# Designing an antibody against a BadM/Rrf2 family regulator

A surface rich in lysine and arginine poses a chemical problem for a binder. Each of these side chains ends in a charge that prefers water, yet carries that charge on a hydrocarbon stalk that can be buried. A binder can pair with the charge, cover the stalk, or reach past both to the backbone.

Our target, a BadM/Rrf2 family transcriptional regulator from Commensalibacter, presents such a site, with polar and nonpolar residues interspersed across helices, strands and loops. The binder is an antibody Fv. All structures and binding effects described here are computational predictions; none is a laboratory measurement.

Target sequence: MILRQDRAIIAILIVTDIAFYSSRNNTVSAADISTRTNLPKRSIEPLLQLLSKASILESTRGPHGGYHLGKPKRLITIANIIQAISVQEKEKYTEILSPLYQQVVKPFWEETDHKILKDTSKITLQDLIKNAEEKGMKRPRPNPIYFTI

Starting design: VH: EVQLQESGPSLVKPSQTLSLTCSVTGDSVLIGLSSWIRKFPGNKLEYMGYIWGPTTISYHPSLKSRISITRDTSKNQYYLQLNSVTTEDTATYYCARGNLKYWGQGTSVTVSS VL: DIVLTQSPATLSVTPGDSVSLSCRASQSVDYRLHWYQQKSHESPRLLIKYTSNLHSGIPSRFSGSGSGTDFTLSINSVETEDFGMYFCQQNDADPSTFGGGTKLEIK

Backbone model:
């Protein structure tokens, strides 16, 4: 896995936004996220596609389409999110022939990546939502269920 | 197009280990959920478990002591091992991905002497 | 484990009839209830995700509704290709579980 902090921060924000603002009958669109975060849709949409491919999110079709969480927020770890957007670019065996790289730098970086995944696997999306609520953020009320006979 | 195909033995003796392979094309097993489901005689479905990235594995509690789900990203395959099988493990076994959006064709496994 | 109880076990209908299949959960599964069709000698086929989200390629005569513990799959004007088994599935809690199924058969 190659950790990219710029992508990780945005992906965690996107998933947290969806978890916070989606409700039982409401999905969150790329436009909704763009409006709330002031990030351009073109920066958000590729990450939404990766997160959906990884089963973090599920998409819906239709005029009011958007995204749901693929699992309950208590079953999604931050490590799951980081891994989802760390798409192994075609595993480039750009074989650096340096013994310093092969024996020292590469193992050092791989160990660092492993520690980050281990630590973030202890943090759930629910933990982030609870932290937001403790800081006074209020989740929107669920939309009423509308019956037509 | 995502395609899944199960392979493995159709007959296993009691007390042996059942080993099945799911071969995946059109998608990478490195990401997303990789699941095993079985259907017993009588049309009862059981979600056996899943592997999700390097950090998350979830098994059905009744199988936890004898099930293992693993993957090989270089072959784009994932695997089921079920130890100490009995005749009660006779079922059709399915691999599935994408939160059960994509299913294999299923492989029938009989456990008998 | 969350138990999903499907009823009726068998539903005999004439093509053109409209039908409803029930799935009840032993505790709330929020909206994380999904529906599958399985015909003889085939794999399950996803119909509906998250209570009411129709999967791509599934005819609009299929619809889903419900919340919490009570869920319904509706088929408006059953066609001959619709006969087979129908399963509900929840993924709100691990282990994920399936209902016992409803067989839709021709009368």
């Amino acid at each position: 896995m190659i950790l990219r902090q710029d992508r990780a921060i945005i992906a965690i924000l996107i998933v947290t936004d969806i978890a916070f603002y989606s409700s039982r009958n409401n999905t969150v669109s790329a436009a909704d996220i763009s409006t709330r975060t002031n990030l351009p849709k073109r920066s958000i949409e590729p990450l939404l596609q990766l997160l959906s491919k990884a089963s973090i999110l599920e998409s819906t079709r239709g005029p009011h389409g958007g995204y749901h969480l693929g699992k309950p927020k208590r079953l999604i770890t931050i490590a799951n999110i980081i891994q989802a957007i760390s798409v192994q670019e075609k595993e480039k065996y750009t074989e650096i022939l340096s013994p310093l790289y092969q024996q020292v730098v590469k193992p050092f970086w791989e160990e660092t990546d492993h520690k980050i995944l281990k630590d973030t696997s202890k943090i759930t999306l629910q933990d982030l939502i609870k932290n937001a609520e403790e800081k006074g953020m209020k989740r929107p009320r669920p939309n009423p269920i509308y019956f037509t006979i | 197009e995502v395609q899944l195909q199960e392979s493995g033995p159709s007959l296993v003796k009691p007390s042996q280990t059942l080993s099945l392979t799911c071969s995946v094309t059109g998608d990478s097993v490195l990401i997303g959920l990789s699941s095993w489901i079985r259907k017993f005689p009588g049309n009862k479905l059981e979600y056996m478990g899943y592997i999700w990235g390097p950090t998350t594995i979830s098994y059905h509690p009744s199988l936890k002591s004898r099930i293992s789900i693993t993957r090989d990203t270089s072959k784009n395959q994932y695997y089921l091992q079920l130890n100490s099988v009995t005749t009660e493990d006779t079922a059709t076994y399915y691999c599935a991905r994408g939160n059960l959006k994509y299913w294999g064709q299923g492989t029938s496994v009989t456990v008998s002497s | 484990d969350i138990v999903l109880t499907q009823s009726p076990a068998t539903l005999s209908v004439t093509p053109g009839d409209s039908v409803s299949l029930s799935c009840r959960a032993s505790q709330s599964v929020d909206y994380r209830l999904h529906w599958y069709q399985q015909k003889s000698h085939e794999s399950p086929r996803l119909l509906i995700k998250y209570t009411s989200n129709l999967h791509s390629g599934i005819p609009s005569r299929f619809s889903g509704s419900g919340s919490g513990t009570d869920f319904t799959l509706s088929i408006n004007s059953v066609e001959t290709e619709d006969f087979g088994m129908y399963f509900c599935q929840q993924n709100d809690a691990d282990p994920s579980t399936f209902g016992g199924g409803t067989k839709l058969e021709i009368k």

The prefixes H: and L: mark the binder's heavy and light chains, and unprefixed residues belong to the target. Numbering runs sequentially along each chain and follows no antibody scheme.

At the start, H:Trp52 in CDR-H2 lies against Ile56, Lys71 and Asn80, while CDR-H1 meets Lys53, Ser55 and Lys71. The light chain follows the stretch from His68 to Arg74 and also reaches Arg24 and Glu58. Each round alters the working design, meaning the best design so far, and is judged against it.

## The residues around Lys71

Round 1 makes the changes H:W52Q and H:G98S. Our model estimates that the pair greatly diminishes binding. In the working design, H:Trp52 combines its broad packing with a hydrogen bond to the Ala54 backbone, while H:Gly98 in CDR-H3 only grazes Ser55. The variant cannot be placed reliably on the target, so its contacts are unknown. Losing the large indole ring is a plausible cause, but this round does not separate the changes. Neither is kept.

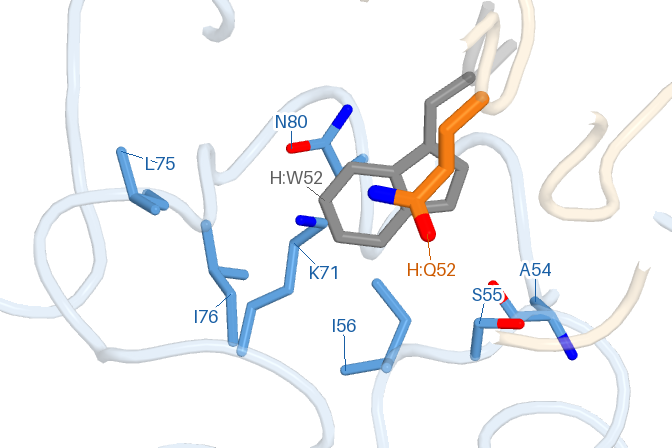
H:W52Q laid onto the earlier design's pose near Ala54, Ile56, Lys71 and Asn80, with the old side chain gray, the new one orange and target residues blue. In every panel, a dashed line is a polar contact in that particular model; the text counts only contacts that most of the models share.

Round 2 combines H:Y50P, L:D30E and L:R32S. In the prediction, the set appears highly detrimental to binding. Beforehand, H:Tyr50 leans on Lys71, L:Arg32 hydrogen-bonds to the backbone of Leu69 and Lys71 while lying along Lys71 and Pro72, and L:Asp30 has no steady partner. No dependable pose emerges afterward. Shrinking these neighbors of Lys71 may uncover it, and proline could also distort the binder's backbone. The starting design stays.

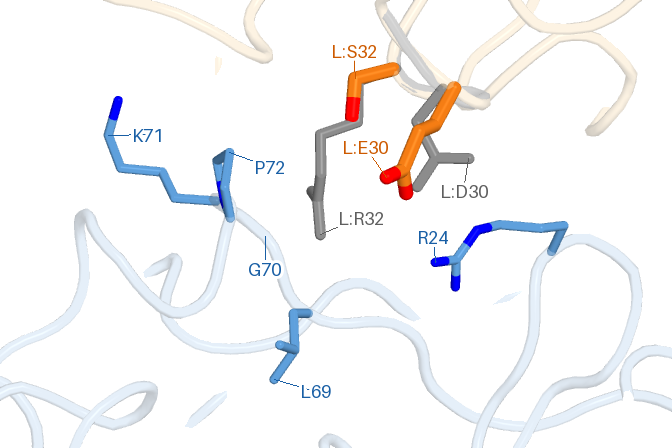
L:R32S and L:D30E laid onto the earlier design's pose, with Arg24, Leu69, Lys71 and Pro72.

Round 3 tries H:Y50W alone. The resulting complex is predicted to be much looser than that of the working design. Tyrosine rests against Lys71, whereas the tryptophan variant has no trustworthy placement. Being aromatic is evidently not enough, and the larger ring may not fit. The change is dropped.

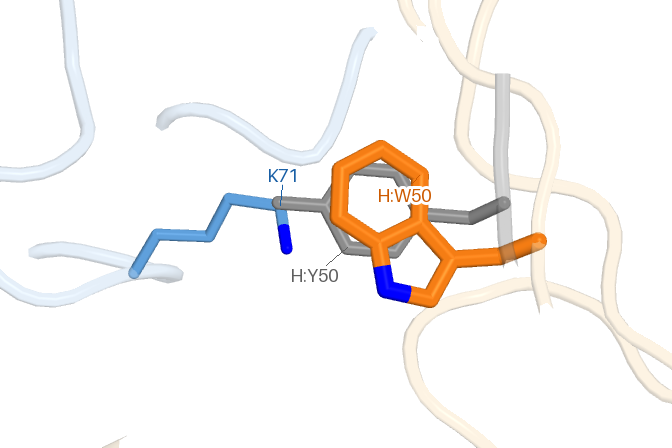
H:Y50W beside Lys71.

Round 4 pairs H:D27V with H:W52Y, and enters as a large predicted regression from the working design. H:Asp27 originally just brushes Lys53, while H:Trp52 is deeply engaged. With no reliable structure for the variant, contacts cannot apportion the loss. Both original residues stay.

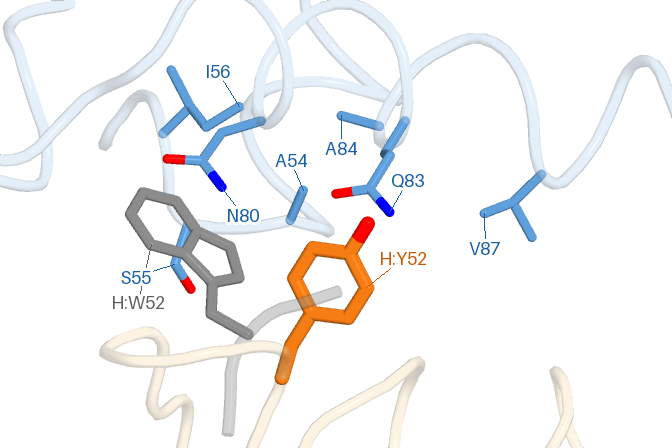
H:W52Y with Ala54, Ile56, Asn80 and Gln83.

## CDR-L1 and the loops across the interface

Round 5 introduces L:Y31F, which the model suggests may make the binder more potent. The tyrosine lies against Arg24; phenylalanine keeps that contact and also meets His68. Only a hydroxyl is removed, so a reasonable inference is that the plain ring settles more comfortably against these side chains, with no polar tip to accommodate. L:Y31F joins the working design.

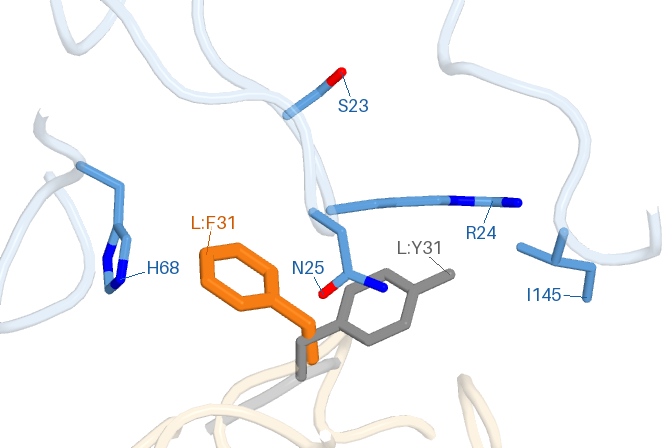
L:Y31F with Ser23, Arg24, Asn25 and His68.

Round 6 applies H:G98R, L:F31Y and L:D92R. Our model estimates that together they sharply reduce binding. H:Arg98 places a positive charge beside Lys53. L:Arg92 keeps the backbone hydrogen bond to Arg74, but replaces the aspartate's salt bridge with another meeting of like charges. L:Tyr31 touches Ser23, Arg24 and His68, and new hydrogen bonds form elsewhere to Ser55 and Glu58, while L:Tyr50 loses its bond to Gly70. Repulsion is a likely contributor, although the set also undoes the previous gain. Nothing is carried forward.

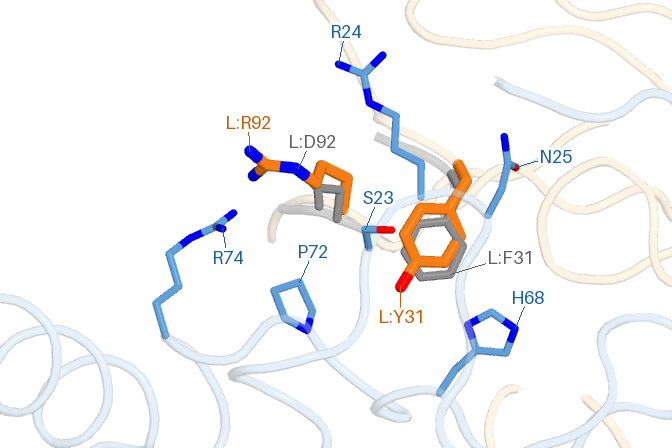
L:F31Y and L:D92R with Arg24, His68, Pro72 and Arg74.

Round 7 takes H:W52Y by itself. It appears strongly detrimental to computed binding. In the working design, tryptophan spans Ile56, Lys71, Ile76 and Asn80 and bonds to the Ala54 backbone; with tyrosine, the model finds no convincing arrangement. This change alone could therefore account for round 4. Tyrosine offers a ring and a hydrogen-bond donor, but presumably lacks the indole's area and geometry. Tryptophan stays.

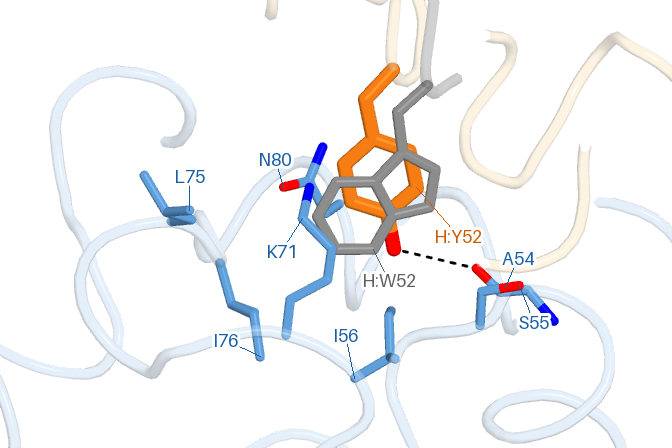
H:W52Y among Ala54, Ile56, Lys71, Ile76 and Asn80.

Round 8 brings H:L30P, L:R32L and L:Y50F. The modelled complex is likely looser than with the working design. H:Pro30 gives up leucine's contact with Val87 and scarcely reaches Gln83. L:Leu32 still meets Pro72, and L:Phe50 covers Glu58, His68 and Gly70, but the hydrogen bonds to the Leu69 and Gly70 backbone disappear. Some heavy-chain packing at Ser55 and Lys71 goes too. Note the contrast with round 5: this tyrosine has a hydrogen bond to lose, though its share of the outcome is unknown. The set is discarded.

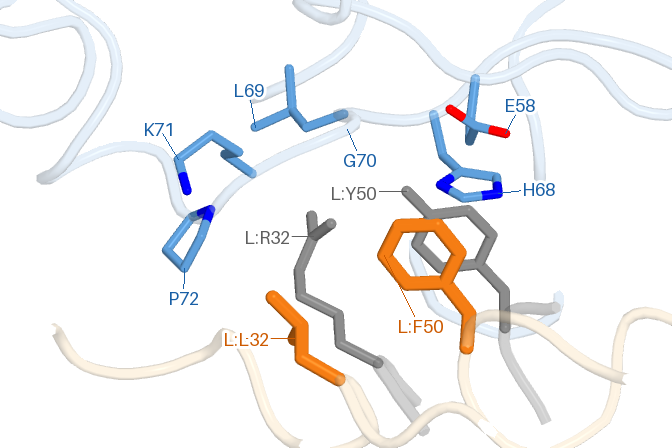
L:Y50F and L:R32L with Glu58 and the stretch from His68 to Pro72.

Round 9 pairs H:I31T with L:R32F and registers as a predicted improvement on the working design. H:Thr31 keeps isoleucine's contact with Ala54 and trades Lys53 for Val87. L:Phe32 gives up arginine's bond to Leu69 and lies against Lys71 and Pro72. Nearby, L:Thr51 and the L:Gly66 backbone engage Arg24, and L:Asp92 meets Pro72. A neutral ring may suit a proline and a lysine stalk better than another cation does, but neither change can be credited alone. Both are kept.

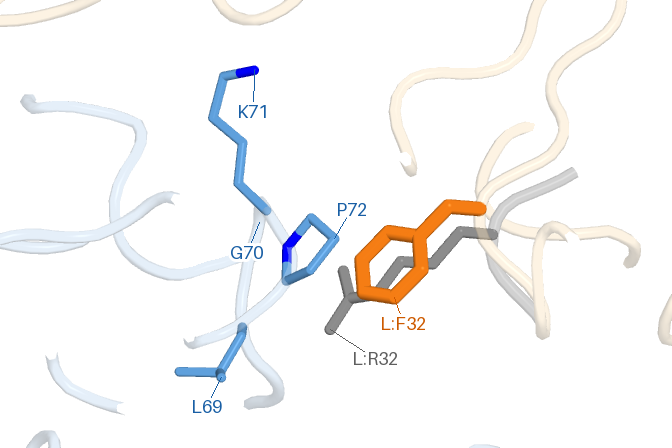
L:R32F with Leu69, Gly70, Lys71 and Pro72.

## The flanks at Gln83 and His68

Round 10 makes H:L30A, H:L33I and L:N53Q. By the model's estimate, these may render the binder more potent. H:Ala30 exchanges packing against Val87 for a backbone hydrogen bond to Gln83, and H:Ile33 retains leucine's contacts with Ser55 and Lys71. L:Gln53 hydrogen-bonds to His68, which the shorter asparagine hardly reaches.

Elsewhere, H:Tyr50 gains a hydrogen bond to Lys71 and H:Lys101 forms a salt bridge with Glu58, while H:Thr31 leaves Ala54 and L:Asn91 loses its bond to Gly70. Better polar pairing may explain the net gain. All three changes enter the working design.

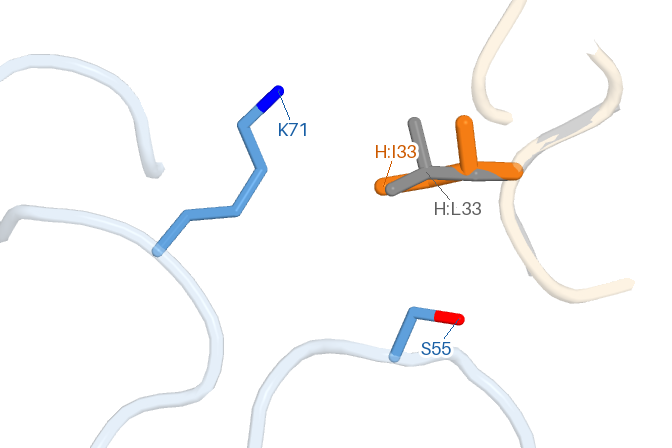
H:L33I with Ser55 and Lys71.

Round 11 tries H:G53Y, H:P54L and L:Q53S. Our model estimates a large loss of binding. Where glycine only skims Gln83, H:Tyr53 presses against Asn80, Gln83 and Ala84. However, H:Leu54 largely loses proline's contact with Gln83, H:Thr55 leaves Ala79 and Ser121, and L:Ser53 no longer holds His68. The added bulk may push CDR-H2 out of position, so that one residue gains contacts at its neighbors' expense. The working design is unchanged.

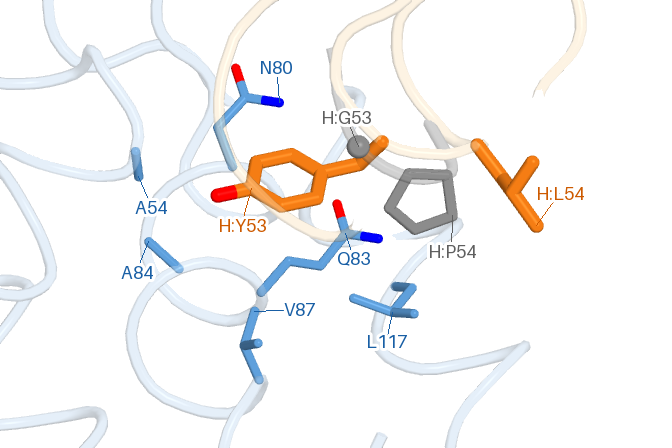
H:G53Y and H:P54L with Asn80, Gln83, Ala84 and Leu117.

Round 12 combines H:G32Y, H:P54V and L:K49L, which appear detrimental to predicted binding. H:Tyr32 rests on Lys53, which glycine barely approaches, and H:Val54 adds a backbone hydrogen bond to the existing Gln83 contact. H:Asp27 also gains a salt bridge with Lys53. Against this, the framework residue L:Lys49 takes its salt bridge with Glu58 away with it, and L:Asp94 leaves Leu75. Leucine is a poor partner for a carboxylate, which may contribute to the loss. None of the changes is retained.

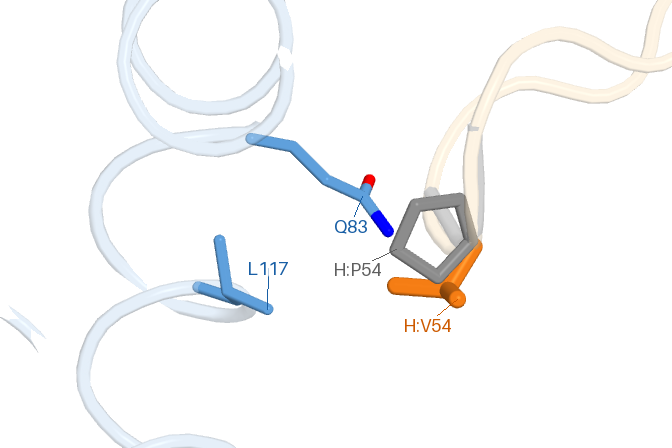
H:P54V with Gln83 and Leu117.

Round 13 makes L:Y50R and L:D92E. This complex is expected to be looser than the working design's. L:Arg50 touches and hydrogen-bonds to His68, but abandons tyrosine's contacts with Glu58 and Gly70. L:Glu92 preserves the interactions with Arg74 while losing Pro72. The H:Lys101 salt bridge and the contact between L:Phe31 and His68 also vanish. Together with round 8, this suggests that tyrosine's ring and hydroxyl suit this position, though neither round isolates it. The pair is dropped.

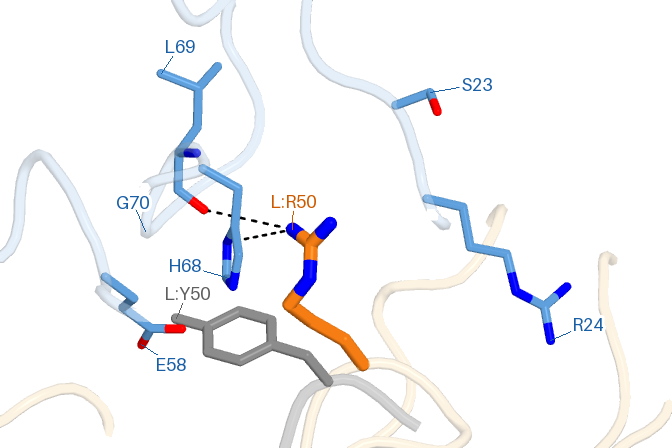
L:Y50R with Arg24, Glu58, His68 and Gly70.

Round 14 pairs H:G32Q with H:P54I and comes out with essentially no predicted change from the working design. Unlike glycine, H:Gln32 hydrogen-bonds to Ser55 and the Lys53 backbone. H:Ile54 replaces proline's packing against Gln83 with a backbone hydrogen bond, and reaches Leu117. The added contacts do not explain the flat result; one possibility is that the new bonds merely repay the cost of shedding water. Neither change is adopted.

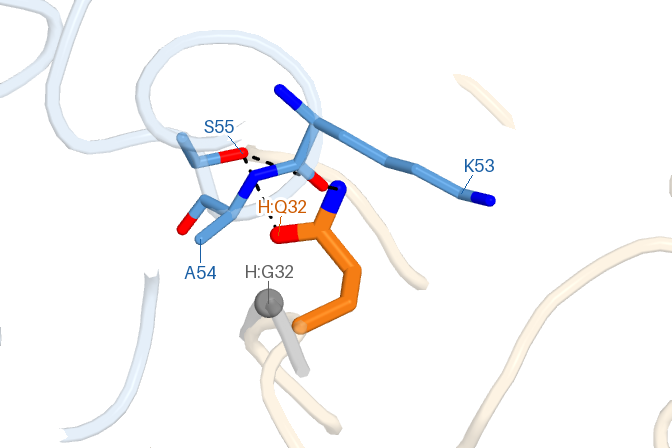
H:G32Q with Lys53, Ala54 and Ser55.

## CDR-L3 at Arg74 and Leu75

Round 15 tests L:D92N, which is predicted to leave the binder about equally potent. Asparagine keeps the backbone hydrogen bond to Arg74 but loses the salt bridge and the Pro72 contact. We can infer that this salt bridge adds little net stability, as is common when water competes for both charges. Aspartate stays.

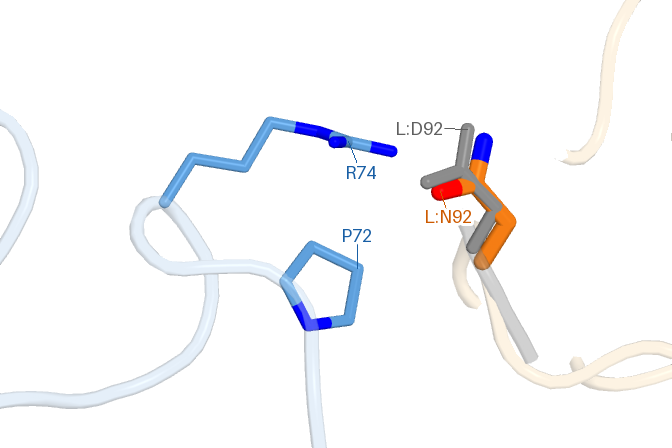
L:D92N with Pro72 and Arg74.

Round 16 applies H:G53D, L:K49R and L:D92G. Our model estimates that binding is about unchanged. H:Asp53 adds hydrogen bonds to Asn80 and Gln83, and L:Arg49 maintains lysine's salt bridge with Glu58. L:Gly92 keeps only the backbone bond to Arg74. Meanwhile, H:Pro54 leaves Gln83 and H:Lys101 parts from Glu58. Gains and losses may cancel, or each may be small. The set is not kept.

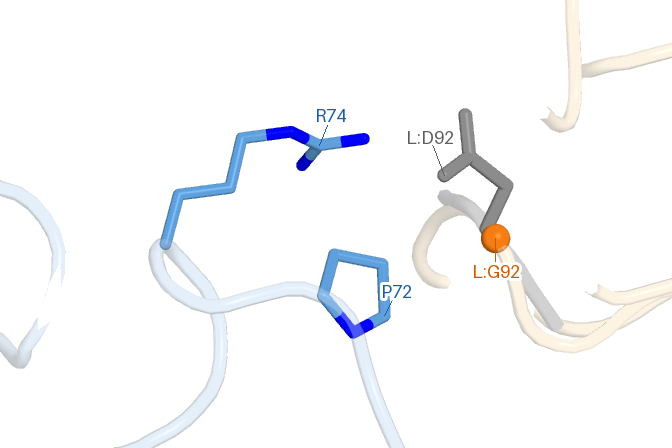
L:D92G with Pro72 and Arg74.

Round 17 makes L:D94E, which appears inconsequential for computed binding. Both acids rest against Leu75, and the extra methylene finds no new partner. The hydrogen bond from H:Tyr50 to Lys71 disappears, as it does in rounds 14 and 16 without a net penalty, so it is probably marginal. The working design keeps aspartate.

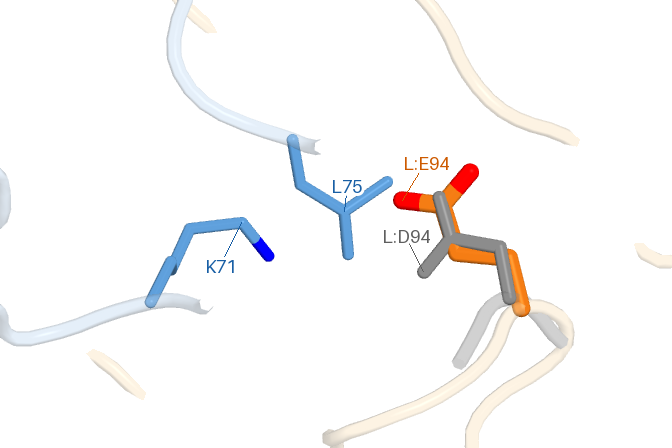
L:D94E with Lys71 and Leu75.

## The whole interface

The best design is the one from round 10, carrying H:L30A, H:I31T, H:L33I, L:Y31F, L:R32F and L:N53Q. It is predicted to bind far better than the starting design, and its interface is modelled with confidence.

Final design: VH: EVQLQESGPSLVKPSQTLSLTCSVTGDSVATGISSWIRKFPGNKLEYMGYIWGPTTISYHPSLKSRISITRDTSKNQYYLQLNSVTTEDTATYYCARGNLKYWGQGTSVTVSS VL: DIVLTQSPATLSVTPGDSVSLSCRASQSVDFFLHWYQQKSHESPRLLIKYTSQLHSGIPSRFSGSGSGTDFTLSINSVETEDFGMYFCQQNDADPSTFGGGTKLEIK

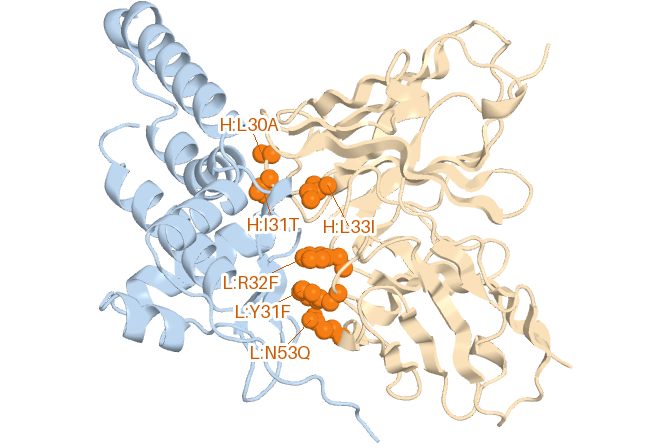
The whole final complex, with the target pale blue, the binder pale orange and side chains that differ from the start as orange spheres.

What does this target want from a binder? The predictions favor aromatic side chains of particular shapes. H:Trp52 has the clearest support, covering Ile56, Lys71, Ile76 and Asn80 while bonding to the Ala54 backbone. H:Tyr50 is preferred to tryptophan beside Lys71, and L:Phe31 to tyrosine at Arg24 and His68. L:Phe32 over Lys71 and Pro72, and L:Tyr50 at the Gly70 backbone, are supported only by combined changes.

Around these rings, again on evidence from combined changes, the predictions favor small residues at H:Ala30 and H:Thr31, an aliphatic side chain at H:Ile33, an amide long enough to reach His68 at L:Gln53, and a positive partner for Glu58 at L:Lys49. The position of L:Asp92 holds Arg74 through a backbone bond and tolerates a neutral side chain.

The predictions argue against replacing H:Trp52 or enlarging H:Tyr50. More tentatively, they disfavor positive charges next to Lys53 or Arg74 and a bulky ring in place of H:Gly53. Extra hydrogen bonds alone do not assure tighter predicted binding, so preserving the fit of the aromatic rings comes first.